Interviewer: The target is dephospho-CoA kinase from a Tissierellia bacterium: MIFKVGITGDIASGKSTVTSYLRKKGFTVIDADAISRSMTKDGSSVLREIEASFPGVVHDRKLDRKKLGRMVFSDPQKRKQLNAILHPLIRKEIRRQLDESGQIVFLDAPLLYEGGYEKEMDVVIYLALSKELQLERLMLRDGLSRQEALERMHSFDVPREEKMRKSYVIDNSGSFEDLLEKVDIFLDAFGLEKLR

The starting binder is a nanobody: QVQLQESGGGLVQAGGSLRLSCAASGSVLGILTMGWYRQAPGKEREFVATIDRVGNTNYADSVKGRFTISRDNAKNTVYLQMNSLKPEDTAVYYCAVSKERNAVNPEDMDYWGQGTQVTVSS

Structure prediction before any mutation:
């Protein structure tokens, strides 16, 4: 029996800090973005199915990730279509990695709710960051214009309020040390240190 | 998935005290909110108190200062200490839990106990 913890949150909310800390403590953290990228590496068989559904995104057995991203960015139906191709592969790989883990595993997924993965979790951590800090980090640290940052912040299909209501919220408005302390409080409140 | 067992109800004189307990079993690790609700004869089920895993509480105005909710995370048990009881507190008291943060209304709760009767005599 494996206890499953989802990790998601606001854009630029510090998920990598949390996942690095958890790994340092000895917890297994599955990175859904890394899994997704590995499913679509050059020459992957799934690229044929992606090209069939999204003509013009695969050239010379390589995925044009920017072009695919633009096609699905503003089209909820195309996002659902792409997810339907990738979700079975991602779920299969997640289950494979679960077989290698102990009594607890974390799943780091920025689109955890949009992909329906929250239904497979025992609890979800939502990393919250104020709109002002999200915008600041997207503009200064990621080099986005204000308009690009705002568009990125509003690109999620599941409302932020719904995600937060269904999750254990960790607010990252404070220091690096404050964030790690809040992670420790979570681990203690759910009795998880003993499961790693 | 989650089973809830209330205990501690009974008959008490006005001004008296009772302590209710509710033990949760099954898939309890995903529970974010535990709470107590009550239903008097002929009335709708109403919120009494809730508590989260780190100890933040909410109380109905009618019980604030008289009732105290607490929990034991190791035992997966929530308690309701009821002091200065009034005849108006007479009801069936229900334990309930939610996978949602800050659940308050009965419709936000995912699992319910069978209830325990509390009767406060004049």
């Amino acid at each position: 029996m494996i206890f499953k913890v989802g990790i998601t949150g606001d854009i630029a909310s510090g998920k990598s800090t949390v996942t690095s800390y958890l790994r340092k403590k000895g917890f297994t953290v599955i990175d859904a973005d890394a899994i997704s990228r590995s499913m679509t590496k050059d020459g992957s068989s799934v690229l044929r199915e992606i090209e069939a559904s999204f003509p013009g995104v695969v050239h010379d057995r390589k995925l044009d990730r920017k072009k695919l991203g633009r096609m699905v960015f503003s089209d909820p139906q195309k996002r659902k279509q792409l997810n339907a191709i990738l979700h079975p592969l991602i779920r299969k790989e997640i289950r494979r990695q679960l077989d290698e883990s102990g009594q607890i595993v974390f799943l780091d997924a920025p689109l955890l709710y949009e992909g329906g993965y929250e239904k497979e979790m025992d609890v979800v951590i939502y990393l919250a960051l104020s709109k002002e800090l999200q915008l600041e980090r997207l503009m200064l640290r990621d080099g986005l214009s204000r308009q690009e940052a705002l568009e990125r912040m509003h690109s999620f299909d599941v409302p932020r309020e719904e995600k937060m209501r269904k999750s254990y919220v960790i607010d990252n408005s404070g220091s690096f040390e404050d964030l790690l302390e809040k992670v420790d409080i979570f681990l203690d409140a759910f009795g998880l240190e003993k499961l790693r | 998935q989650v089973q809830l067992q209330e205990s501690g109800g009974g008959l008490v004189q006005a001004g008296g005290s009772l302590r209710l307990s509710c033990a949760a079993s099954g898939s309890v690790l995903g529970i974010l909110t535990m709470g107590w609700y009550r239903q008097a004869p002929g009335k709708e089920r109403e919120f009494v108190a809730t508590i989260d895993r780190v100890g933040n509480t909410n109380y109905a105005d009618s019980v604030k200062g008289r009732f105290t909710i607490s929990r034991d995370n190791a035992k997966n048990t929530v308690y309701l200490q009821m002091n200065s009881l009034k005849p108006e507190d007479t009801a069936v008291y229900y334990c309930a839990v939610s996978k949602e943060r800050n659940a308050v209304n009965p419709e936000d709760m995912d699992y319910w106990g069978q209830g325990t009767q509390v009767t406060v005599s004049s």

Where do they meet?

Designer: The site includes the target's first three residues, Asp122 and Val123, the stretch from Met164 to Val169, and a helical patch of Ile185, Ala189 and Phe190. Numbering runs sequentially along each chain, without an antibody scheme. Every structure and outcome here is a computational prediction, untested by experiment.

Interviewer: What does glutamine in place of Leu29, in the nanobody's CDR1 loop, do?

Designer: That mutant is expected to be a stronger binder. Leucine rests against the target's Phe3, while glutamine keeps that contact and also reaches Asp122. A polar tip probably suits a spot where an aromatic ring adjoins an acid. This becomes the parent sequence, the design that further replacements build on and are compared with.

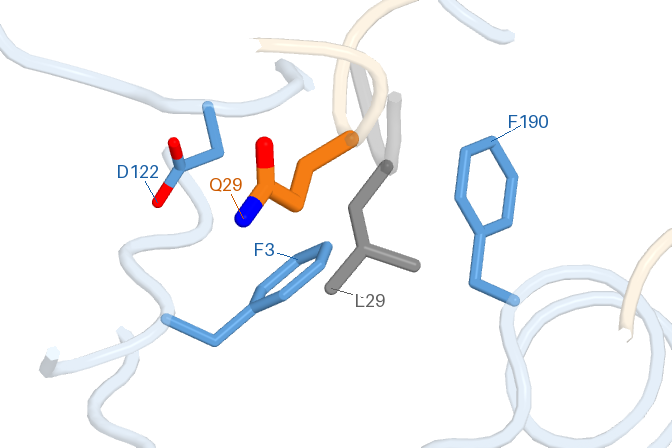
Glutamine (orange) in place of Leu29 (gray), with target residues Phe3, Asp122 and Phe190 in blue. In every panel, a dashed line is a polar contact in that particular model; a bond that most other predictions lack is treated as absent in the text.

Interviewer: And leucine in place of Glu100, in CDR3?

Designer: A stronger binder is expected, so it joins the parent sequence. Glutamate forms a salt bridge with the target's Arg165, whereas leucine lies against both Arg165 and Lys166, whose long carbon stems can accommodate a hydrophobic neighbour. The binder's Asp108 takes over the salt bridge and its Arg101 gains contacts with Arg165, which may explain why the charge is dispensable.

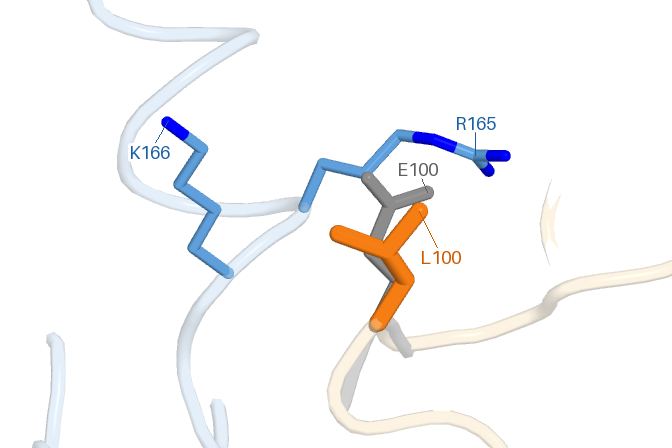
Leucine in place of Glu100, with target residues Arg165 and Lys166.

Interviewer: Next door, what about asparagine in place of Arg101?

Designer: It is expected to be a much weaker binder. Asparagine keeps the main-chain pairing with the target's Arg165, but loses arginine's hydrogen bond to the Met164 backbone, another to Arg165, and the contact with Val169, plausibly through shorter reach. The binder's framework residue Asn73 also loses its bond to the target's Ala189.

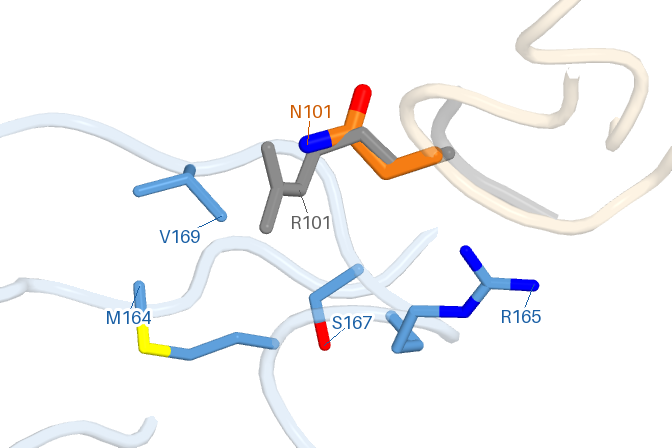
Asparagine in place of Arg101, with target residues Met164, Arg165, Ser167 and Val169.

Interviewer: How does phenylalanine in place of Leu100 fare?

Designer: The prediction is a far weaker binder. Leucine's fit against the target's Arg165 and Lys166 gives way to a complex that cannot be modelled reliably. The rigid ring may be too bulky there.

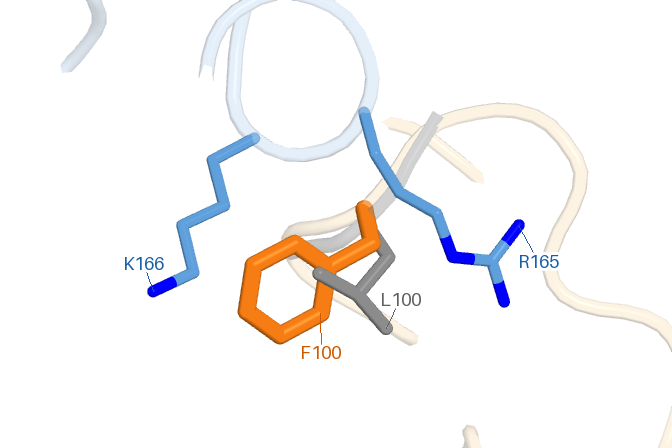
Phenylalanine in place of Leu100, overlaid on the parent's pose beside target residues Arg165 and Lys166.

Interviewer: In CDR2, what comes of tryptophan in place of Arg53?

Designer: This mutant is expected to bind much more weakly. Arginine lies against the target's Ala189 and Phe190 and hydrogen-bonds to the Ala189 backbone. Tryptophan touches Val123, Ser167, Tyr168 and Phe190, but with the nanobody docked differently and that bond gone. Arginine may therefore help set the orientation.

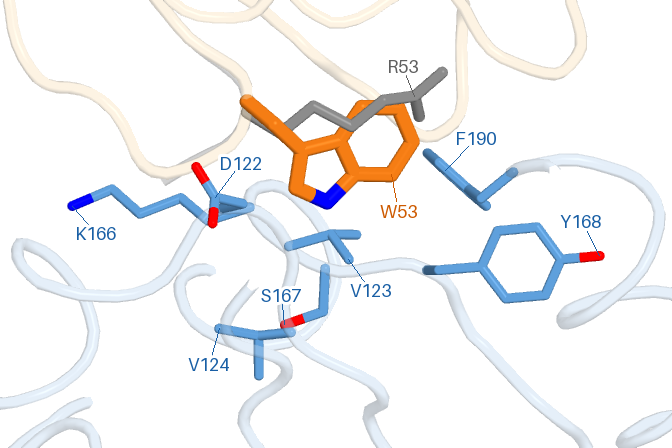
Tryptophan in place of Arg53, with the parent overlaid on the new pose near target residues Val123, Ser167, Tyr168 and Phe190.

Interviewer: Suppose we combine glutamate in place of Arg53, leucine in place of Val54 and isoleucine in place of Leu100?

Designer: Together they give a much weaker predicted binder, with no dependable placement. In the parent sequence, these positions meet the target's Ala189 and Phe190, its Tyr168, and its Arg165 and Lys166, respectively. Charge reversal, extra bulk and altered branching could each contribute.

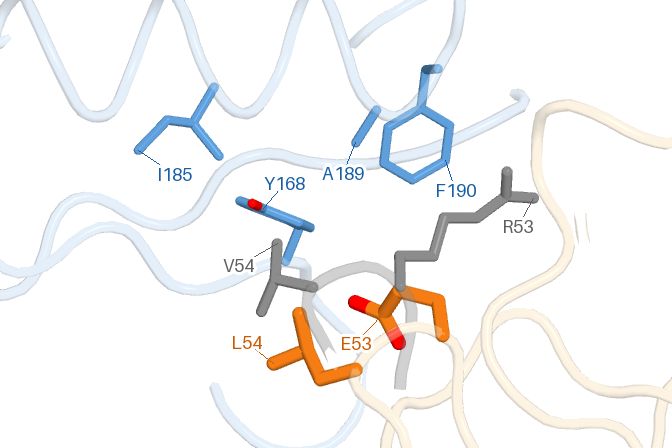
Glutamate in place of Arg53 and leucine in place of Val54, with target residues Tyr168, Ile185, Ala189 and Phe190.

Interviewer: What about tryptophan in place of Leu100?

Designer: Expect a far weaker binder. No convincing arrangement replaces leucine's contacts with the target's Arg165 and Lys166. Taken with phenylalanine, this suggests that shape matters here as well as hydrophobicity.

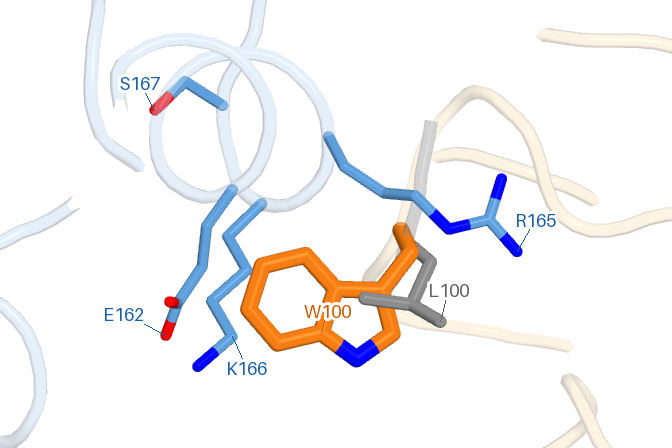
Tryptophan in place of Leu100, overlaid on the parent's pose near target residues Glu162, Arg165 and Lys166.

Interviewer: And valine in place of Ile31, with glycine in place of Leu100 and tyrosine in place of Asn102?

Designer: That is expected to be a much weaker binder too, and its position is uncertain. Ile31 only grazes the target's Phe190, but Leu100 and Asn102 both engage the target's Arg165, the latter through a backbone hydrogen bond. Glycine removes a side chain and may loosen the loop, though its effect cannot be separated from the others.

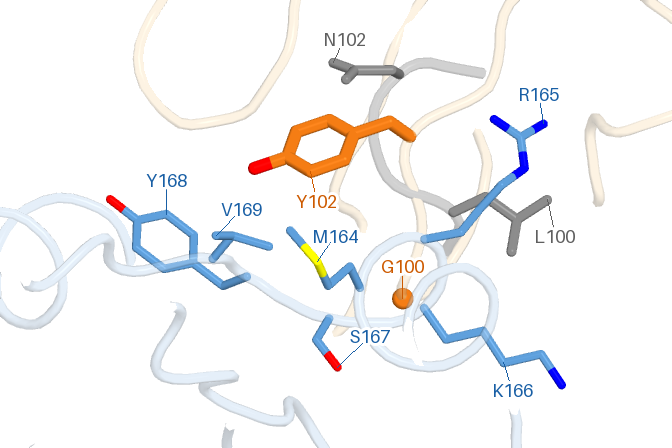
Glycine in place of Leu100 and tyrosine in place of Asn102, overlaid on the parent's pose along target residues Met164 to Val169.

Interviewer: What happens with lysine in place of Arg101?

Designer: Predicted binding is far weaker. Arginine's contacts with the target's Met164, Arg165 and Val169 disappear, and lysine forms a salt bridge with Asp122 in a different binding mode. Positive charge alone apparently cannot do arginine's job.

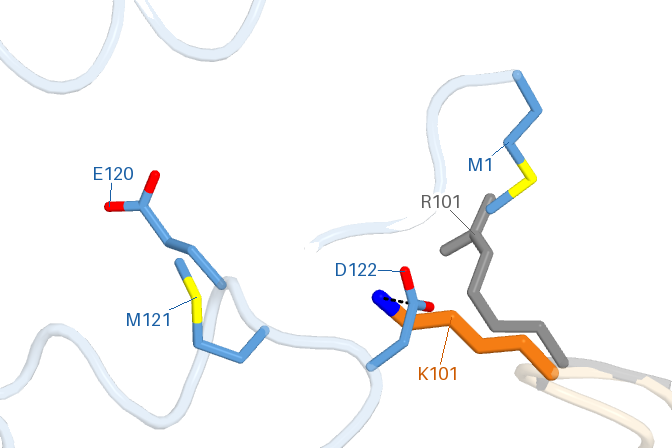
Lysine in place of Arg101, with the parent overlaid on the new pose near target residues Met1, Glu120, Met121 and Asp122.

Interviewer: Back in CDR1, how about arginine in place of Ile31?

Designer: A much weaker binder is expected, without a trustworthy docked structure. Isoleucine merely brushes the target's Phe190, so the contacts do not explain a loss this large.

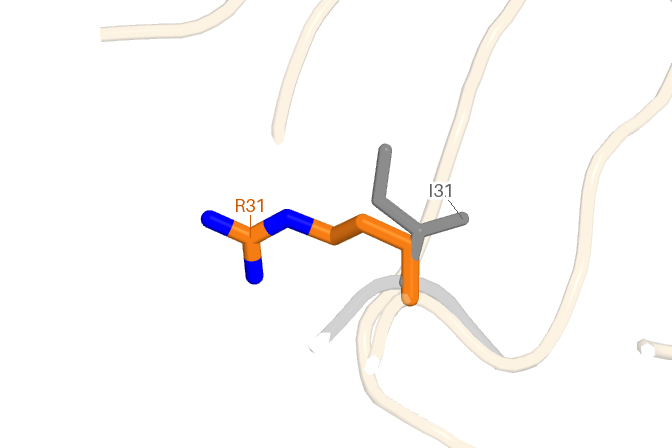
Arginine in place of Ile31, overlaid on the parent's pose, with no target residue close enough to draw.

Interviewer: And isoleucine in place of Leu32?

Designer: This one is expected to be a far weaker binder. Leucine nestles against the target's Ser167 and Phe190, while the mutant finds no clear placement. The side chains are isomers, so branching nearer the backbone probably spoils the fit.

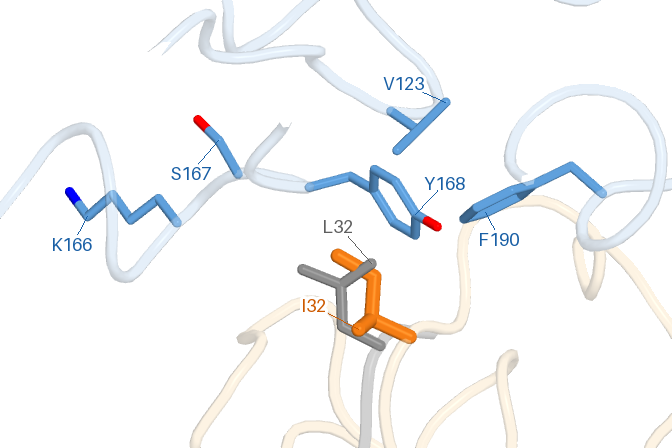
Isoleucine in place of Leu32, with target residues Val123, Ser167, Tyr168 and Phe190.

Interviewer: What of methionine in place of Gln29, serine in place of Arg101 and glutamate in place of Asp108?

Designer: The combination is predicted to bind much more weakly. Glutamate preserves the salt bridge to the target's Arg165, but methionine touches only Phe3, losing Asp122, and serine retains just the main-chain pairing with Arg165. The binder's Asn73 and Leu100 also let go of the target's Ala189 and Arg165, respectively. The interface thins in several places, with no single replacement clearly responsible.

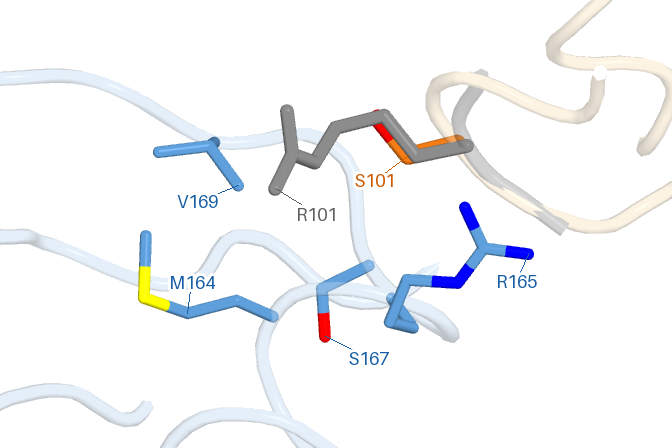
Serine in place of Arg101, with target residues Met164, Arg165, Ser167 and Val169.

Interviewer: How does phenylalanine in place of Val54 do?

Designer: It is expected to make a far weaker binder. Valine sits against the target's Tyr168, and with phenylalanine the complex is no longer well defined. There may be too little room for a ring.

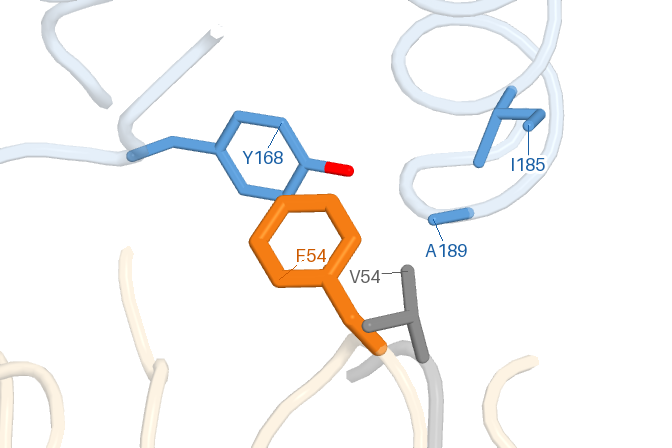
Phenylalanine in place of Val54, overlaid on the parent's pose near target residues Tyr168, Ile185 and Ala189.

Interviewer: Take tryptophan in place of Arg53, phenylalanine in place of Leu100 and leucine in place of Ala103. What then?

Designer: Again a much weaker binder is expected, with no settled orientation. Both aromatic replacements are unfavourable alone, and they remove side chains that meet the target around Ala189 and Arg165. Ala103 has only a glancing contact with the target's Arg165, and its replacement cannot be judged separately.

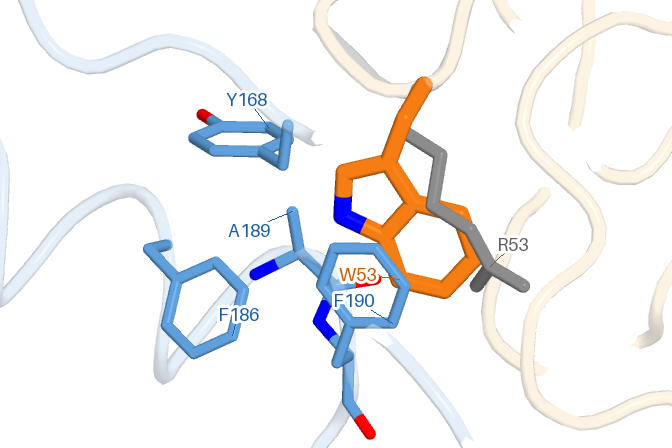
Tryptophan in place of Arg53, overlaid on the parent's pose near target residues Tyr168, Phe186, Ala189 and Phe190.

Interviewer: And arginine in place of Gln29, isoleucine in place of Thr33 and asparagine in place of Arg101?

Designer: This mutant is expected to be a stronger binder, and it becomes the parent sequence. Arg29 keeps glutamine's contacts with the target's Phe3 and Asp122, adding a salt bridge to Asp122 and hydrogen bonds to the Met1 and Ile2 backbones. Asn101 holds on to the target's Arg165 but gives up Met164 and Val169. Position 33 makes no lasting contact before or after. Elsewhere, the binder's Leu32 trades the target's Ser167 for Tyr168, its Val54 gains the target's Ile185, and its Leu100 leaves the target's Lys166.

Since Asn101 alone is strongly unfavourable, its effect seems to depend on its companions. Arg29 is a plausible source of the gain, but no mutant isolates it.

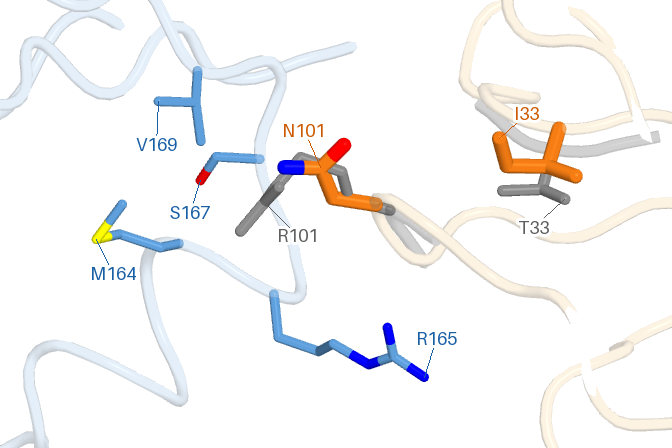
Asparagine in place of Arg101 and isoleucine in place of Thr33, with target residues Met164, Arg165, Ser167 and Val169.

Interviewer: What does phenylalanine in place of Asn101 do?

Designer: The expectation is a weaker binder. The ring reaches the target's Val169, and the packing and main-chain pairing with Arg165 survive. However, binder positions 101 and 102 each lose a backbone hydrogen bond to that arginine, which the added hydrophobic contact seemingly does not repay.

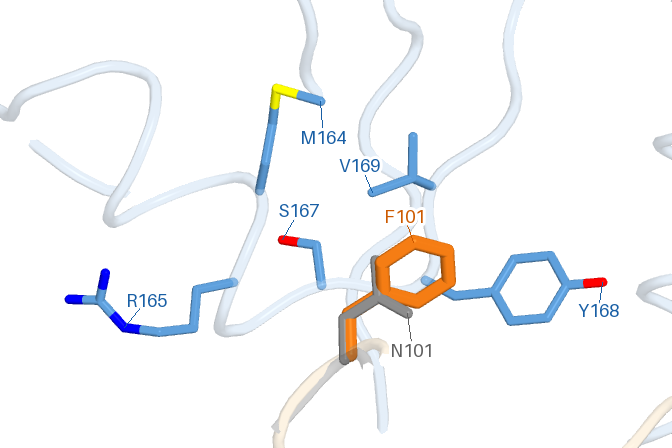
Phenylalanine in place of Asn101, with target residues Met164, Arg165, Tyr168 and Val169.

Interviewer: And valine in place of Leu32?

Designer: It is expected to be a much weaker binder. Valine still touches the target's Tyr168 and Phe190, but the nanobody shifts. Its Arg29 loses the bonds to the target's Met1 and Ile2 and the packing against Asp122, engaging Phe190 instead, while its Gly30 pairs with the target's Ala189 backbone. The shorter side chain may pull CDR1 out of position.

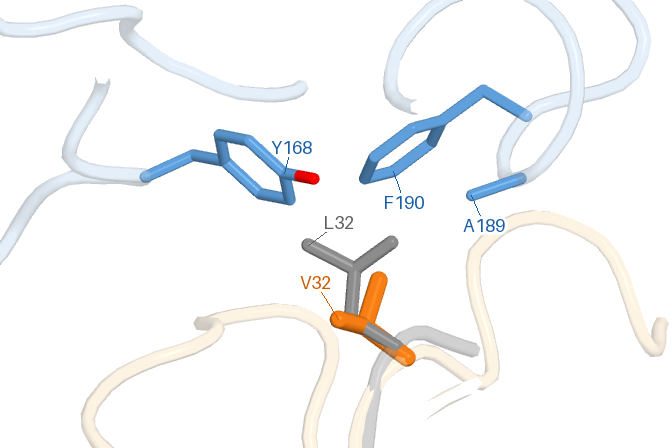
Valine in place of Leu32, with the parent overlaid on the new pose near target residues Tyr168, Ala189 and Phe190.

Interviewer: Which design comes out best overall?

Designer: The one with arginine in place of Leu29, isoleucine in place of Thr33, leucine in place of Glu100 and asparagine in place of Arg101. Its interface is modelled with confidence, and it is expected to be a far stronger binder than the starting nanobody: QVQLQESGGGLVQAGGSLRLSCAASGSVRGILIMGWYRQAPGKEREFVATIDRVGNTNYADSVKGRFTISRDNAKNTVYLQMNSLKPEDTAVYYCAVSKLNNAVNPEDMDYWGQGTQVTVSS

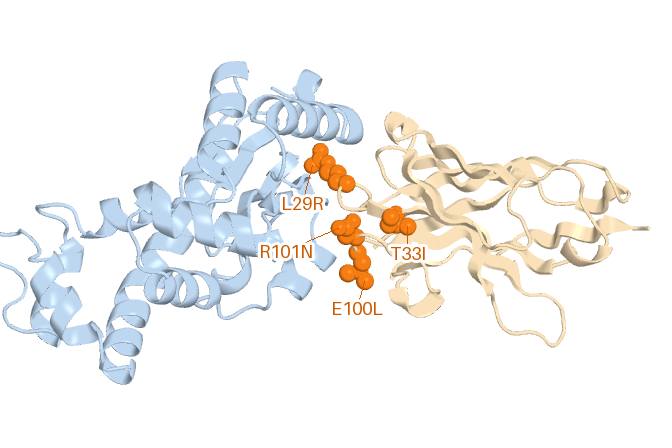
The whole final complex, with the target pale blue, the binder pale orange and the side chains that differ from the start as orange spheres.

Interviewer: So what does this target want from a binder?

Designer: The predictions favour three anchoring areas. At the target's N-terminus and Asp122, they favour a long hydrogen-bond donor at binder position 29, arginine in the best design. Across the target's Tyr168, Ile185, Ala189 and Phe190, they favour the binder's aliphatic Leu32 and compact Val54, with its Arg53 and Asn73 bonding to the Ala189 backbone. Around the target's Arg165, they favour packing from the binder's Leu100, backbone hydrogen bonds involving positions 101 and 102, and an acid at 108.

They argue against aromatic rings at binder positions 53, 54, 100 and 101, and against arginine at 31. Even conservative replacements can be costly, as with isoleucine or valine at 32 and lysine at 101. Asparagine at 101 is favoured only in the company of Arg29 and Ile33, so those three are best kept together.